Student: The target is a peptidase inhibitor from Streptomyces, and the binder is a 66-residue minibinder. Here are the two starting sequences.
Target: MNIRSNVRQRLALTAAAAAAAGGLALAPAAGAFAAPAPTQHGSVTLQRAPGNCPRGYLCVYPKPNYKGTPKKVAGNNRDLRRYGGAFSHPWSAFNNGTRCNVTVYERPNYRGGHAKLNRGTGWTYIGGNIMTIYSNKWC
Binder: QNEELFQEAIGIVKSNPTMSSRTKRRPAKNFPGDLKLSVIFVEQVLDLDEDQRKLLEKIKEEIKKQ

Modelled complex:
Amino acid sequence: MNIRSNVRQRLALTAAAAAAAGGLALAPAAGAFAAPAPTQHGSVTLQRAPGNCPRGYLCVYPKPNYKGTPKKVAGNNRDLRRYGGAFSHPWSAFNNGTRCNVTVYERPNYRGGHAKLNRGTGWTYIGGNIMTIYSNKWC
Amino acid sequence: QNEELFQEAIGIVKSNPTMSSRTKRRPAKNFPGDLKLSVIFVEQVLDLDEDQRKLLEKIKEEIKKQ
């Protein structure tokens, strides 16, 4: 198991192609992420973007399951505290970006605890008080 | 039963380097007693290492048995 994962991952991931041959989709369907009955998994399964989350945006919601009016941001943002609201109490979030994954951080300036939200996916439940999203960086 | 599985899921949150001290300080209070919601958060948001992923899969299998 570690024959290909440990050493080659470090070197192959320098290419960031991370994609197993033929793409990231090889892992999801039968694996840990393929749960058709559950609504949305934020990890590897592409989801339909909420109608109020425009393309190119990270959208963060004040309620679970993309409910309520989101706060929406594009690009890299070093200090999302200025927007308040759902960034201080995120209940769900969707990455409707066009290029890559977004990393969100609990503190401004890309510091503190962080989590990666894959493109075309969302987190249906973040808990509101479990974390903050005070900065974000794409790719 | 469900309480034990919930505490295992919370244990993943407490030990995960993705989360801040705020998250680790009150994980049980932030998950209002819902094992499935705890599993959703852990699976979707946290960057799990191999041991944590194996533990999560065990928790999910135990939930399916119920």
């Amino acid at each position: 198991m570690n024959i290909r994962s440990n050493v080659r991952q470090r070197l192959a991931l320098t290419a960031a192609a991370a994609a197993a041959a033929g793409g990231l989709a090889l892992a999801p369907a039968a694996g840990a992420f393929a749960a058709p009955a559950p609504t949305q998994h934020g990890s590897v399964t592409l989801q339909r973007a909420p109608g109020n989350c425009p393309r190119g945006y990270l959208c963060v919601y004040p309620k679970p399951n993309y409910k309520g009016t989101p706060k929406k941001v594009a690009g890299n943002n070093r200090d999302l505290r200025r927007y308040g609201g759902a960034f201080s109490h995120p209940w769900s979030a969707f990455n409707n970006g066009t290029r890559c994954n977004v990393t969100v951080y609990e503190r401004p300036n890309y510091r503190g605890g962080h989590a990666k939200l894959n493109r075309g996916t969302g987190w249906t439940y973040i808990g509101g008080n479990i974390m903050t999203i005070y900065s974000n960086k794409w790719c | 039963q469900n309480e034990e599985l919930f505490q295992e899921a919370i244990g993943i949150v407490k030990s995960n380097p993705t989360m801040s001290s705020r998250t680790k300080r009150r994980p049980a209070k932030n998950f209002p007693g819902d094992l499935k919601l705890s599993v959703i958060f852990v699976e979707q948001v946290l960057d799990l290492d191999e041991d944590q992923r194996k533990l999560l899969e065990k928790i999910k299998e135990e939930i399916k048995k119920q």
Where on the target does the binder sit, and how far can we trust what we say about it?

Tutor: The site combines strand residues H114, A115, K116, G122 and W123 with loop residues H41, G42, S43, E106, G113, T124, Y125, I126, N129, I130 and M131. So it offers greasy and aromatic surface, an acidic residue at E106, and exposed backbone. The binder meets it with the loop around T18 to S20 and with its second and third helices. Nothing here is measured: the complexes are modelled, and each verdict on binding comes from how the modelled interface scores. Each round is compared with the template, the best design so far.

Student: Take S20T/R22N/K60I first: a loop residue, one in helix 2 and one in helix 4.

Tutor: This combination is a much poorer predicted binder, so the template stays. In the template, S20 hydrogen-bonds to target E106 through both its backbone and its side chain. R22 only grazes T132, and K60 has no steady contact. The variant gets no reliable placement, so its new contacts can't be read. Threonine keeps serine's hydroxyl, so the contacts don't explain the loss, and the three substitutions can't be separated.

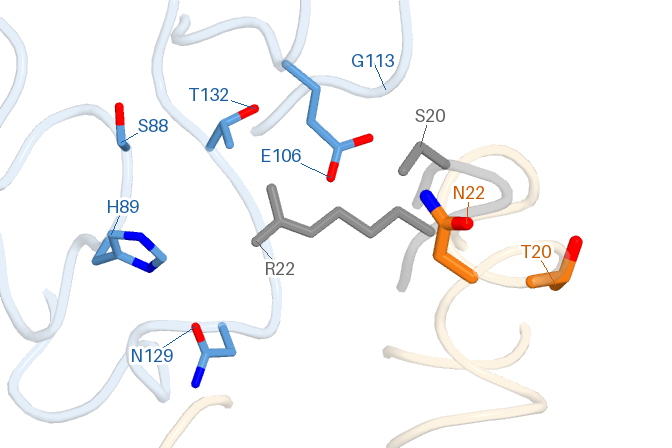
S20T and R22N on the binder, laid onto the earlier pose near target E106, G113 and T132, with old side chains gray, new ones orange and target residues blue. Dashes in these pictures mark polar contacts in a single prediction; the description keeps to bonds found in a majority of the models.

Student: Next, L37I/F41I, both in helix 3. Isoleucine is still greasy, so what happens?

Tutor: Predicted affinity decreases sharply, and the template is unchanged. Before the change, L37 packs against target Y125, while F41 covers I126 and I130. Afterwards the model settles on no trustworthy pose. One likely factor is size: isoleucine is smaller than phenylalanine and has no ring, so it should cover less of the I126/I130 patch. How much L37I contributes is unknown.

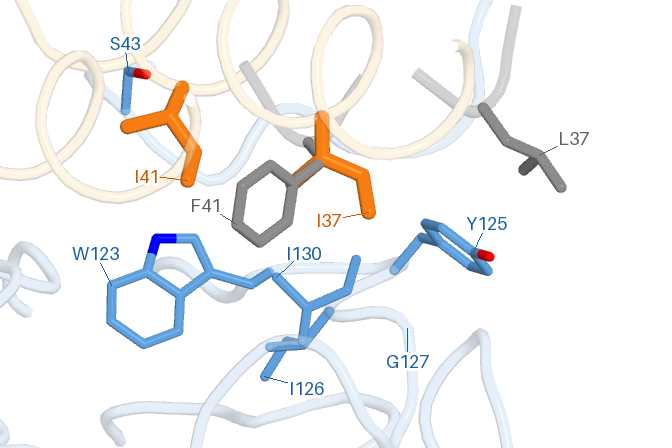
L37I and F41I laid onto the earlier pose, with target Y125, I126 and I130 among the residues drawn.

Student: What about T18I/Q44L, one in the loop and one in helix 3?

Tutor: It is predicted to weaken binding greatly, so neither change is kept. T18 shares a backbone-to-backbone hydrogen bond with target H114 and rests on A115. Q44 does more: its backbone bonds to W123, its side chain bonds to both the backbone and the side chain of T124, and it packs on W123. The variant's pose is too uncertain to compare. Leucine's side chain cannot hydrogen-bond, which probably hurts at T124, though T18I may share the blame.

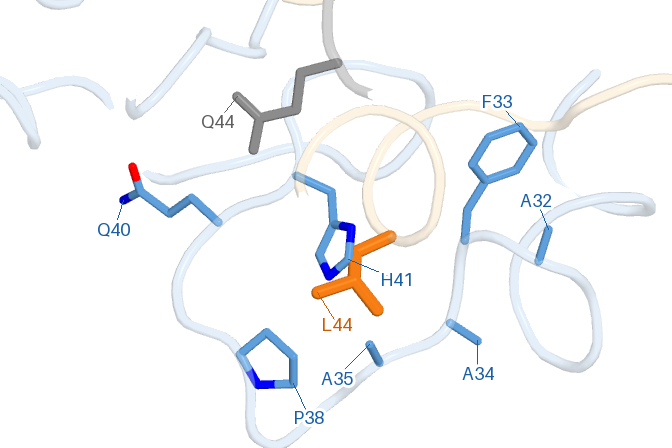
Q44L laid onto the earlier pose, with target residues including A32, F33, Q40 and H41 drawn.

Student: Then T18S/M19F/L37Q, which changes two loop neighbours and helix 3 together.

Tutor: The complex is predicted to be strongly destabilized, and the template stands. M19 merely brushes target E106 and G113, whereas T18 holds H114 and A115 and L37 lies against Y125. No dependable arrangement emerges for the variant. A bulky phenylalanine may not fit where methionine touches so lightly, but the round can't tell us which of the three does the damage.

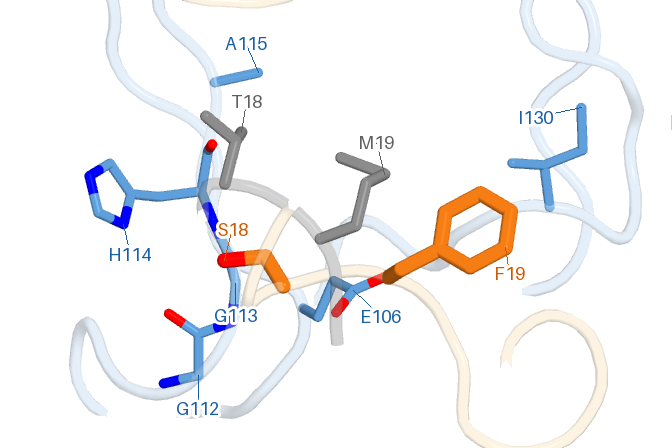
T18S and M19F laid onto the earlier pose, with target E106, G113, H114 and A115 among the residues drawn.

Student: And position 19 on its own, as M19L?

Tutor: M19L is a better predicted binder, and it becomes the template. The binder shifts slightly in its modelled pose, and L19 now packs on target M131, where M19 had only glancing contacts. There is a cost: T23 in helix 2 loses its side-chain hydrogen bond to the backbone of I130. Since this is a single substitution, the gain belongs to it, plausibly because leucine pairs well with another nonpolar side chain.

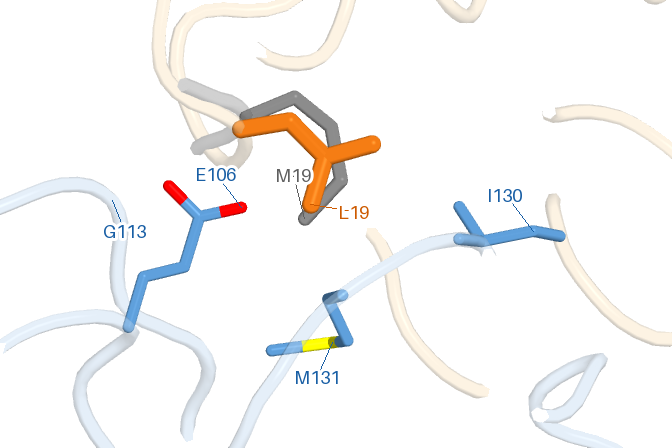
M19L with the old binder laid onto the new pose, beside target E106, G113, I130 and M131.

Student: From that template, how does L19T/I40F/Q44A do?

Tutor: Much worse: predicted affinity drops steeply, and L19 stays in the template. The loop leucine packs on target M131, I40 in helix 3 only skims T124 and Y125, and Q44 has its hydrogen bonds to W123 and T124. The model can't place the variant with any confidence. Alanine is too short and nonpolar to replace glutamine's side-chain bonds, a likely part of the loss, but the other two changes are tangled up with it.

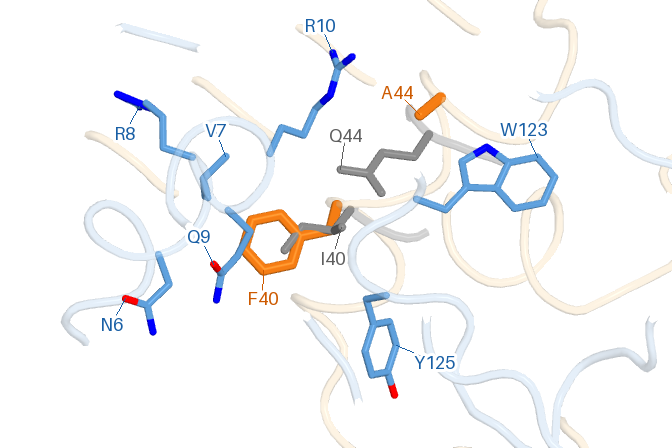
I40F and Q44A laid onto the earlier pose, with target W123 and Y125 among the residues drawn.

Student: P32L is a single substitution, in the loop between helices 2 and 3. What does it do?

Tutor: It is predicted to diminish binding severely, so P32 remains. The proline packs on target Y125, and with leucine there the modelled pose is no longer dependable. The loss belongs to this one change, but the contacts don't explain it: leucine is nonpolar too, and could in principle also pack on Y125.

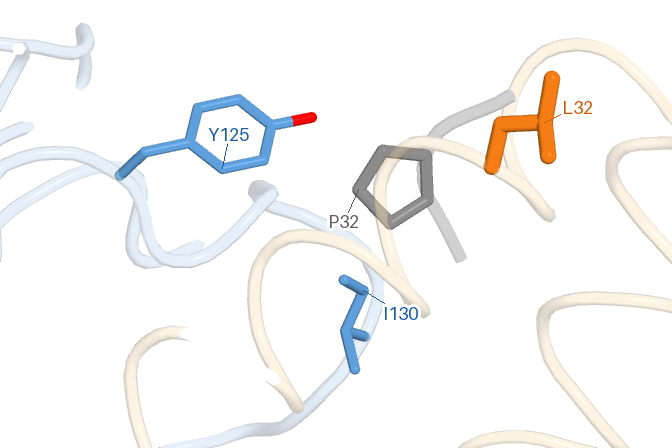
P32L laid onto the earlier pose, near target Y125 and I130.

Student: Now L19K/I40V/E43L, with the last two in helix 3.

Tutor: This is a far poorer predicted binder, and the template carries on unchanged. L19 packs on target M131, I40 has only light contact with T124 and Y125, and E43 has no lasting contact. No clear pose comes back for the variant. Putting lysine's charge where leucine meets nonpolar M131 is a reasonable suspect, though not an isolated one.

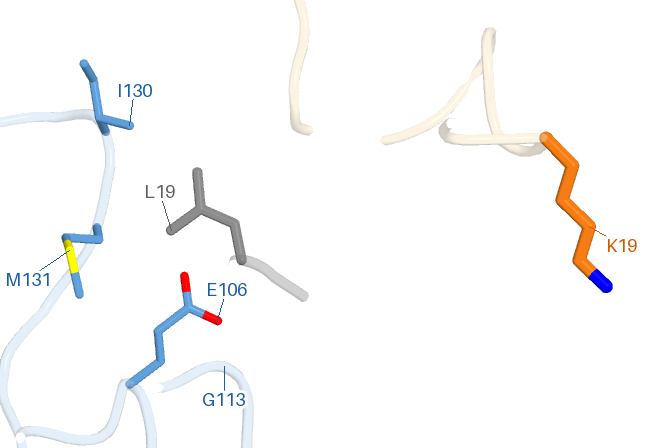
L19K laid onto the earlier pose, beside target E106, G113, I130 and M131.

Student: S20E/K36E/Q66F touches the loop, helix 3 and the C-terminal residue. How does it fare?

Tutor: Predicted binding is strongly weakened, so S20, K36 and Q66 are all retained. Only S20 has steady contacts, its two hydrogen bonds to target E106. The variant's placement is unreliable. Glutamate at 20 would set one negative charge near another, and that repulsion probably matters. The other two sites touch nothing steadily, so their share is unclear.

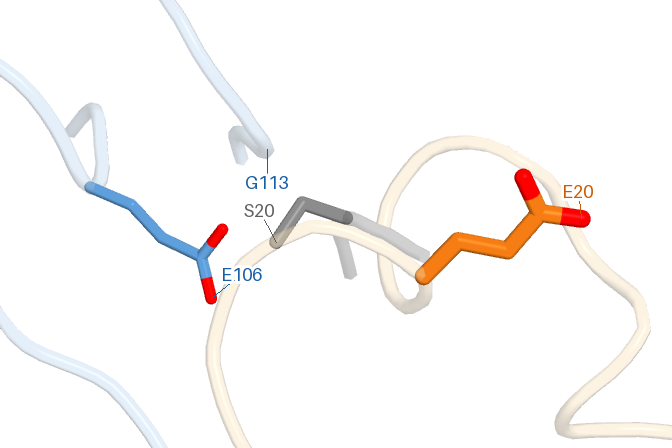
S20E laid onto the earlier pose, facing target E106 and G113.

Student: P27V/L37N changes helix 2 and helix 3. Asparagine is polar, so what becomes of the contact with Y125?

Tutor: It survives, and the pair is predicted to boost binding by a large margin, becoming the new template. N37 still packs on target Y125, and V27 now grazes I130, where P27 touched nothing steadily. The pose shifts as well. T18 moves its packing from A115 to H114 and adds a side-chain hydrogen bond to H114's backbone, while T23 regains its bond to the backbone of I130. L19 gives up its packing on M131. The extra hydrogen bonds may help, but neither substitution can claim the gain alone.

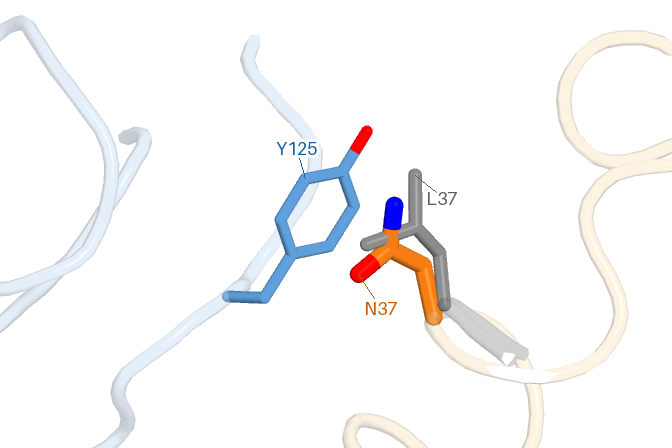
L37N with the old binder laid onto the new pose, against target Y125.

Student: T18S returns in the next round, this time as T18S/R26K/P32K. What is the result?

Tutor: The trio is predicted to strengthen binding, and it replaces the template. S18 keeps the backbone-to-backbone hydrogen bond with target H114 and still packs on it, but loses the side-chain bond. K26 in helix 2 packs on I130 just as R26 did. In this pose position 32 has no steady contact, either as proline or as lysine. S20 loses its backbone bond to E106. The listed contacts, then, don't account for the improvement, and it can't be assigned to one change.

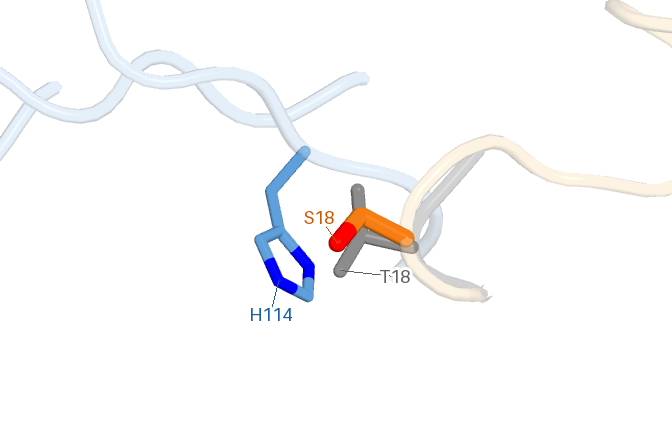
T18S in the binder's loop, next to target H114.

Student: What about T23W/N30L/D47S: two changes in helix 2 and one in a loop?

Tutor: Predicted affinity decreases heavily, and the template is kept. W23 looks busy: it holds the hydrogen bonds to target E106 and the I130 backbone and packs on E106, G113, H114 and M131. Elsewhere, N30's packing on I130 thins to a light touch as leucine, and D47's faint contact with K116 disappears. The pose also moves. V27 gains I130 and F41 gains M131, but F31 loses both Y125 and I130. The much larger tryptophan may force that shift, though the round doesn't prove it.

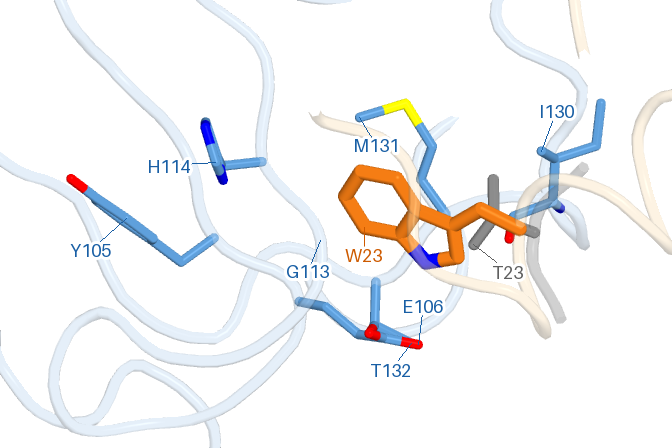
T23W among target residues including E106, G113, H114, I130 and M131.

Student: And T23K/N30D/N37I, across helices 2 and 3?

Tutor: The complex is predicted to be far less stable, so the template holds. T23 bonds to target E106 and to the I130 backbone and packs on I130, N30 also packs on I130, and N37 lies on Y125. The variant has no credible pose to read. Aspartate would bring a charge up against nonpolar I130, which may be unfavourable. Still, the three effects can't be pulled apart.

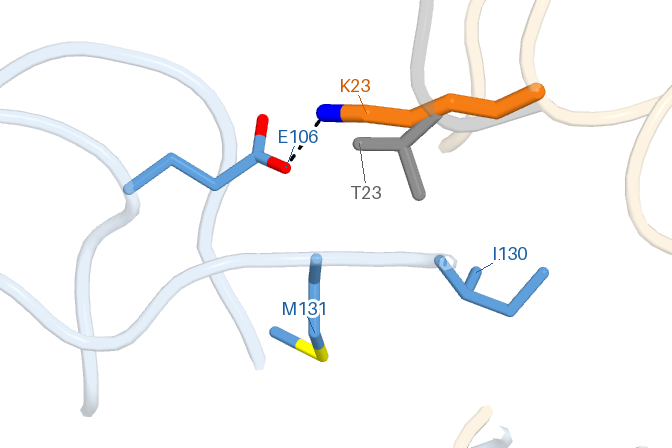
T23K near target E106, I130 and M131.

Student: D34L/N37V/R53L makes three sites nonpolar: a loop, helix 3 and helix 4. Does Y125 welcome that?

Tutor: Not on this evidence: the variant is a much poorer predicted binder, and nothing carries forward. V37 does still pack on target Y125. D34 loses a slight contact with that residue, and position 53 has no steady contact before or after. The visible damage is next door, in a shifted pose: N30 leaves I130, and F31 leaves both Y125 and I130. Those lost contacts fit the result, but they don't show which substitution causes it.

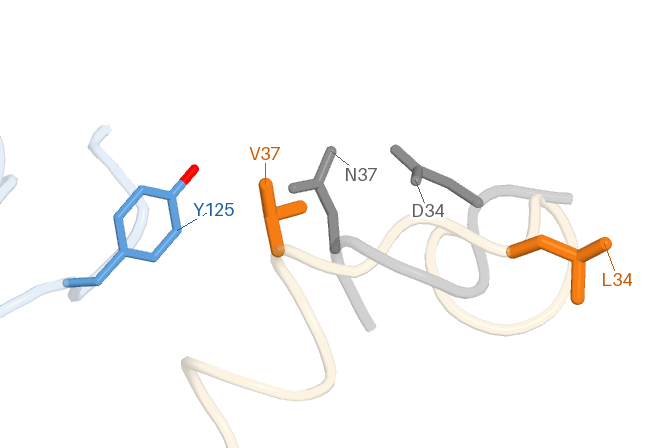
D34L and N37V with the old binder laid onto the new pose, around target Y125.

Student: Q44 has only been changed in company so far. What does Q44S do alone?

Tutor: It is predicted to weaken binding, plainly but not drastically, so Q44 stays. In the template, glutamine packs on target G42, W123 and T124, its backbone bonds to W123, and its side chain makes two hydrogen bonds to T124. Serine keeps only the backbone bond to W123. It is polar but short, so it probably cannot reach what glutamine reaches.

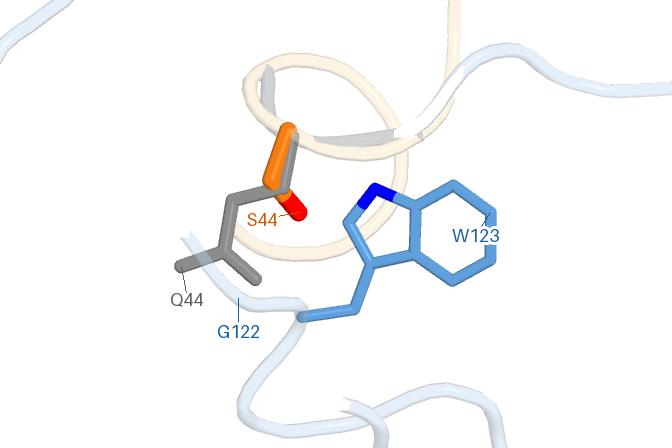
Q44S with the old binder laid onto the new pose, beside target G122 and W123.

Student: Then F41L/Q44G, both in helix 3?

Tutor: Predicted binding falls sharply, and the template is untouched. L41 still packs on target I126 but no longer on I130, and G44 barely meets W123, with all of glutamine's hydrogen bonds gone. The pose shifts, and F31 loses Y125 and I130 too. Both new residues are smaller than the old ones, so lost coverage is a sensible inference, shared between them.

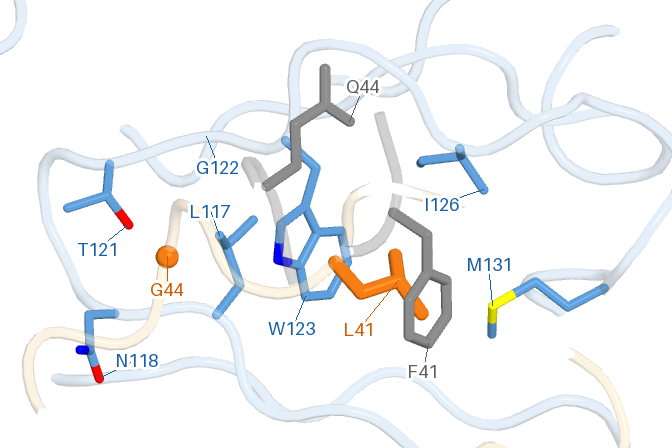
F41L and Q44G with the old binder laid onto the new pose, near target W123, I126 and M131.

Student: And Q44S/V45I, which pairs the serine with a slightly larger neighbour?

Tutor: This pair is predicted to destabilize the complex severely, so the template remains. S44 again keeps only its backbone bond to target W123. I45 packs on W123 and adds I126, and I40 gains Y125. Q44S alone costs less against the same template, so V45I seems to add harm in this pairing. The contacts don't show why, since the listed ones at 45 increase.

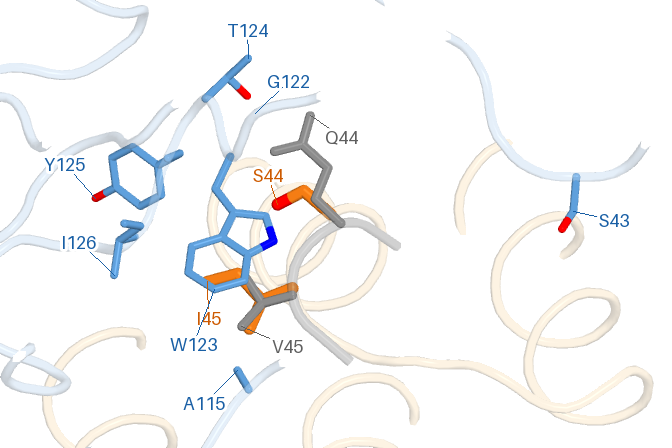
Q44S and V45I beside target W123, T124, Y125 and I126.

Student: Which design comes out best overall, then?

Tutor: The one from the T18S/R26K/P32K round, which also carries M19L and P27V/L37N. Its predicted affinity is far above the starting design's, and its modelled interface is confident. Whether it binds in reality is unknown.
Best design: QNEELFQEAIGIVKSNPSLSSRTKRKVAKNFKGDLKNSVIFVEQVLDLDEDQRKLLEKIKEEIKKQ

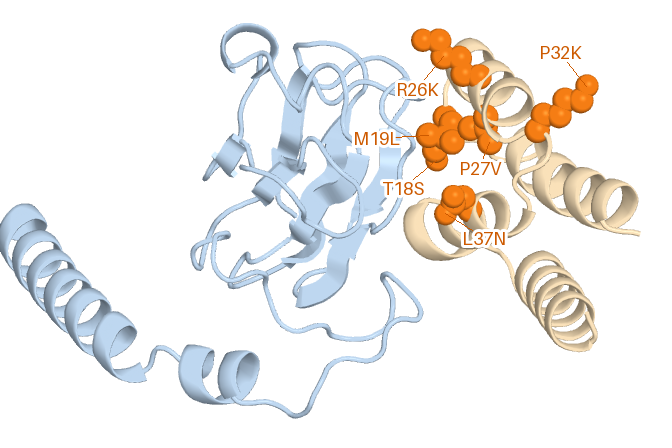
The whole complex, target pale blue and binder pale orange, with the side chains that differ from the starting design as orange spheres.

Student: So what does this target want from a binder?

Tutor: The predictions favor a long, hydrogen-bonding side chain at 44, facing W123 and T124. Glutamine does this; serine alone is worse, and leucine, alanine and glycine all fail in combinations. They favor phenylalanine at 41 over I126 and I130, since isoleucine and leucine both fail there, though never tested alone. F31 is never changed, but it loses Y125 and I130 in several of the poor variants, so its ring looks worth protecting.

Near E106, small hydroxyl residues suit positions 20 and 23. Glutamate at 20 is best avoided, and tryptophan or lysine at 23 appears only in failing combinations. At 18, serine or threonine can keep the backbone bond to H114. At 19, leucine beats methionine on its own, even though its packing on M131 doesn't last into the best design.

Against Y125, asparagine at 37 belongs to a successful pair, while isoleucine, valine and glutamine appear only in failures. Beside I130, asparagine at 30 and lysine at 26 both serve, and valine at 45 is the safer choice against W123. Position 32 depends on context: leucine fails alone, yet lysine sits in the best design without touching the target. The broad lesson is that added contact is not enough. The predictions favor substitutions that leave Q44, F41 and F31 in place, and they warn against bulk or charge that may disturb them.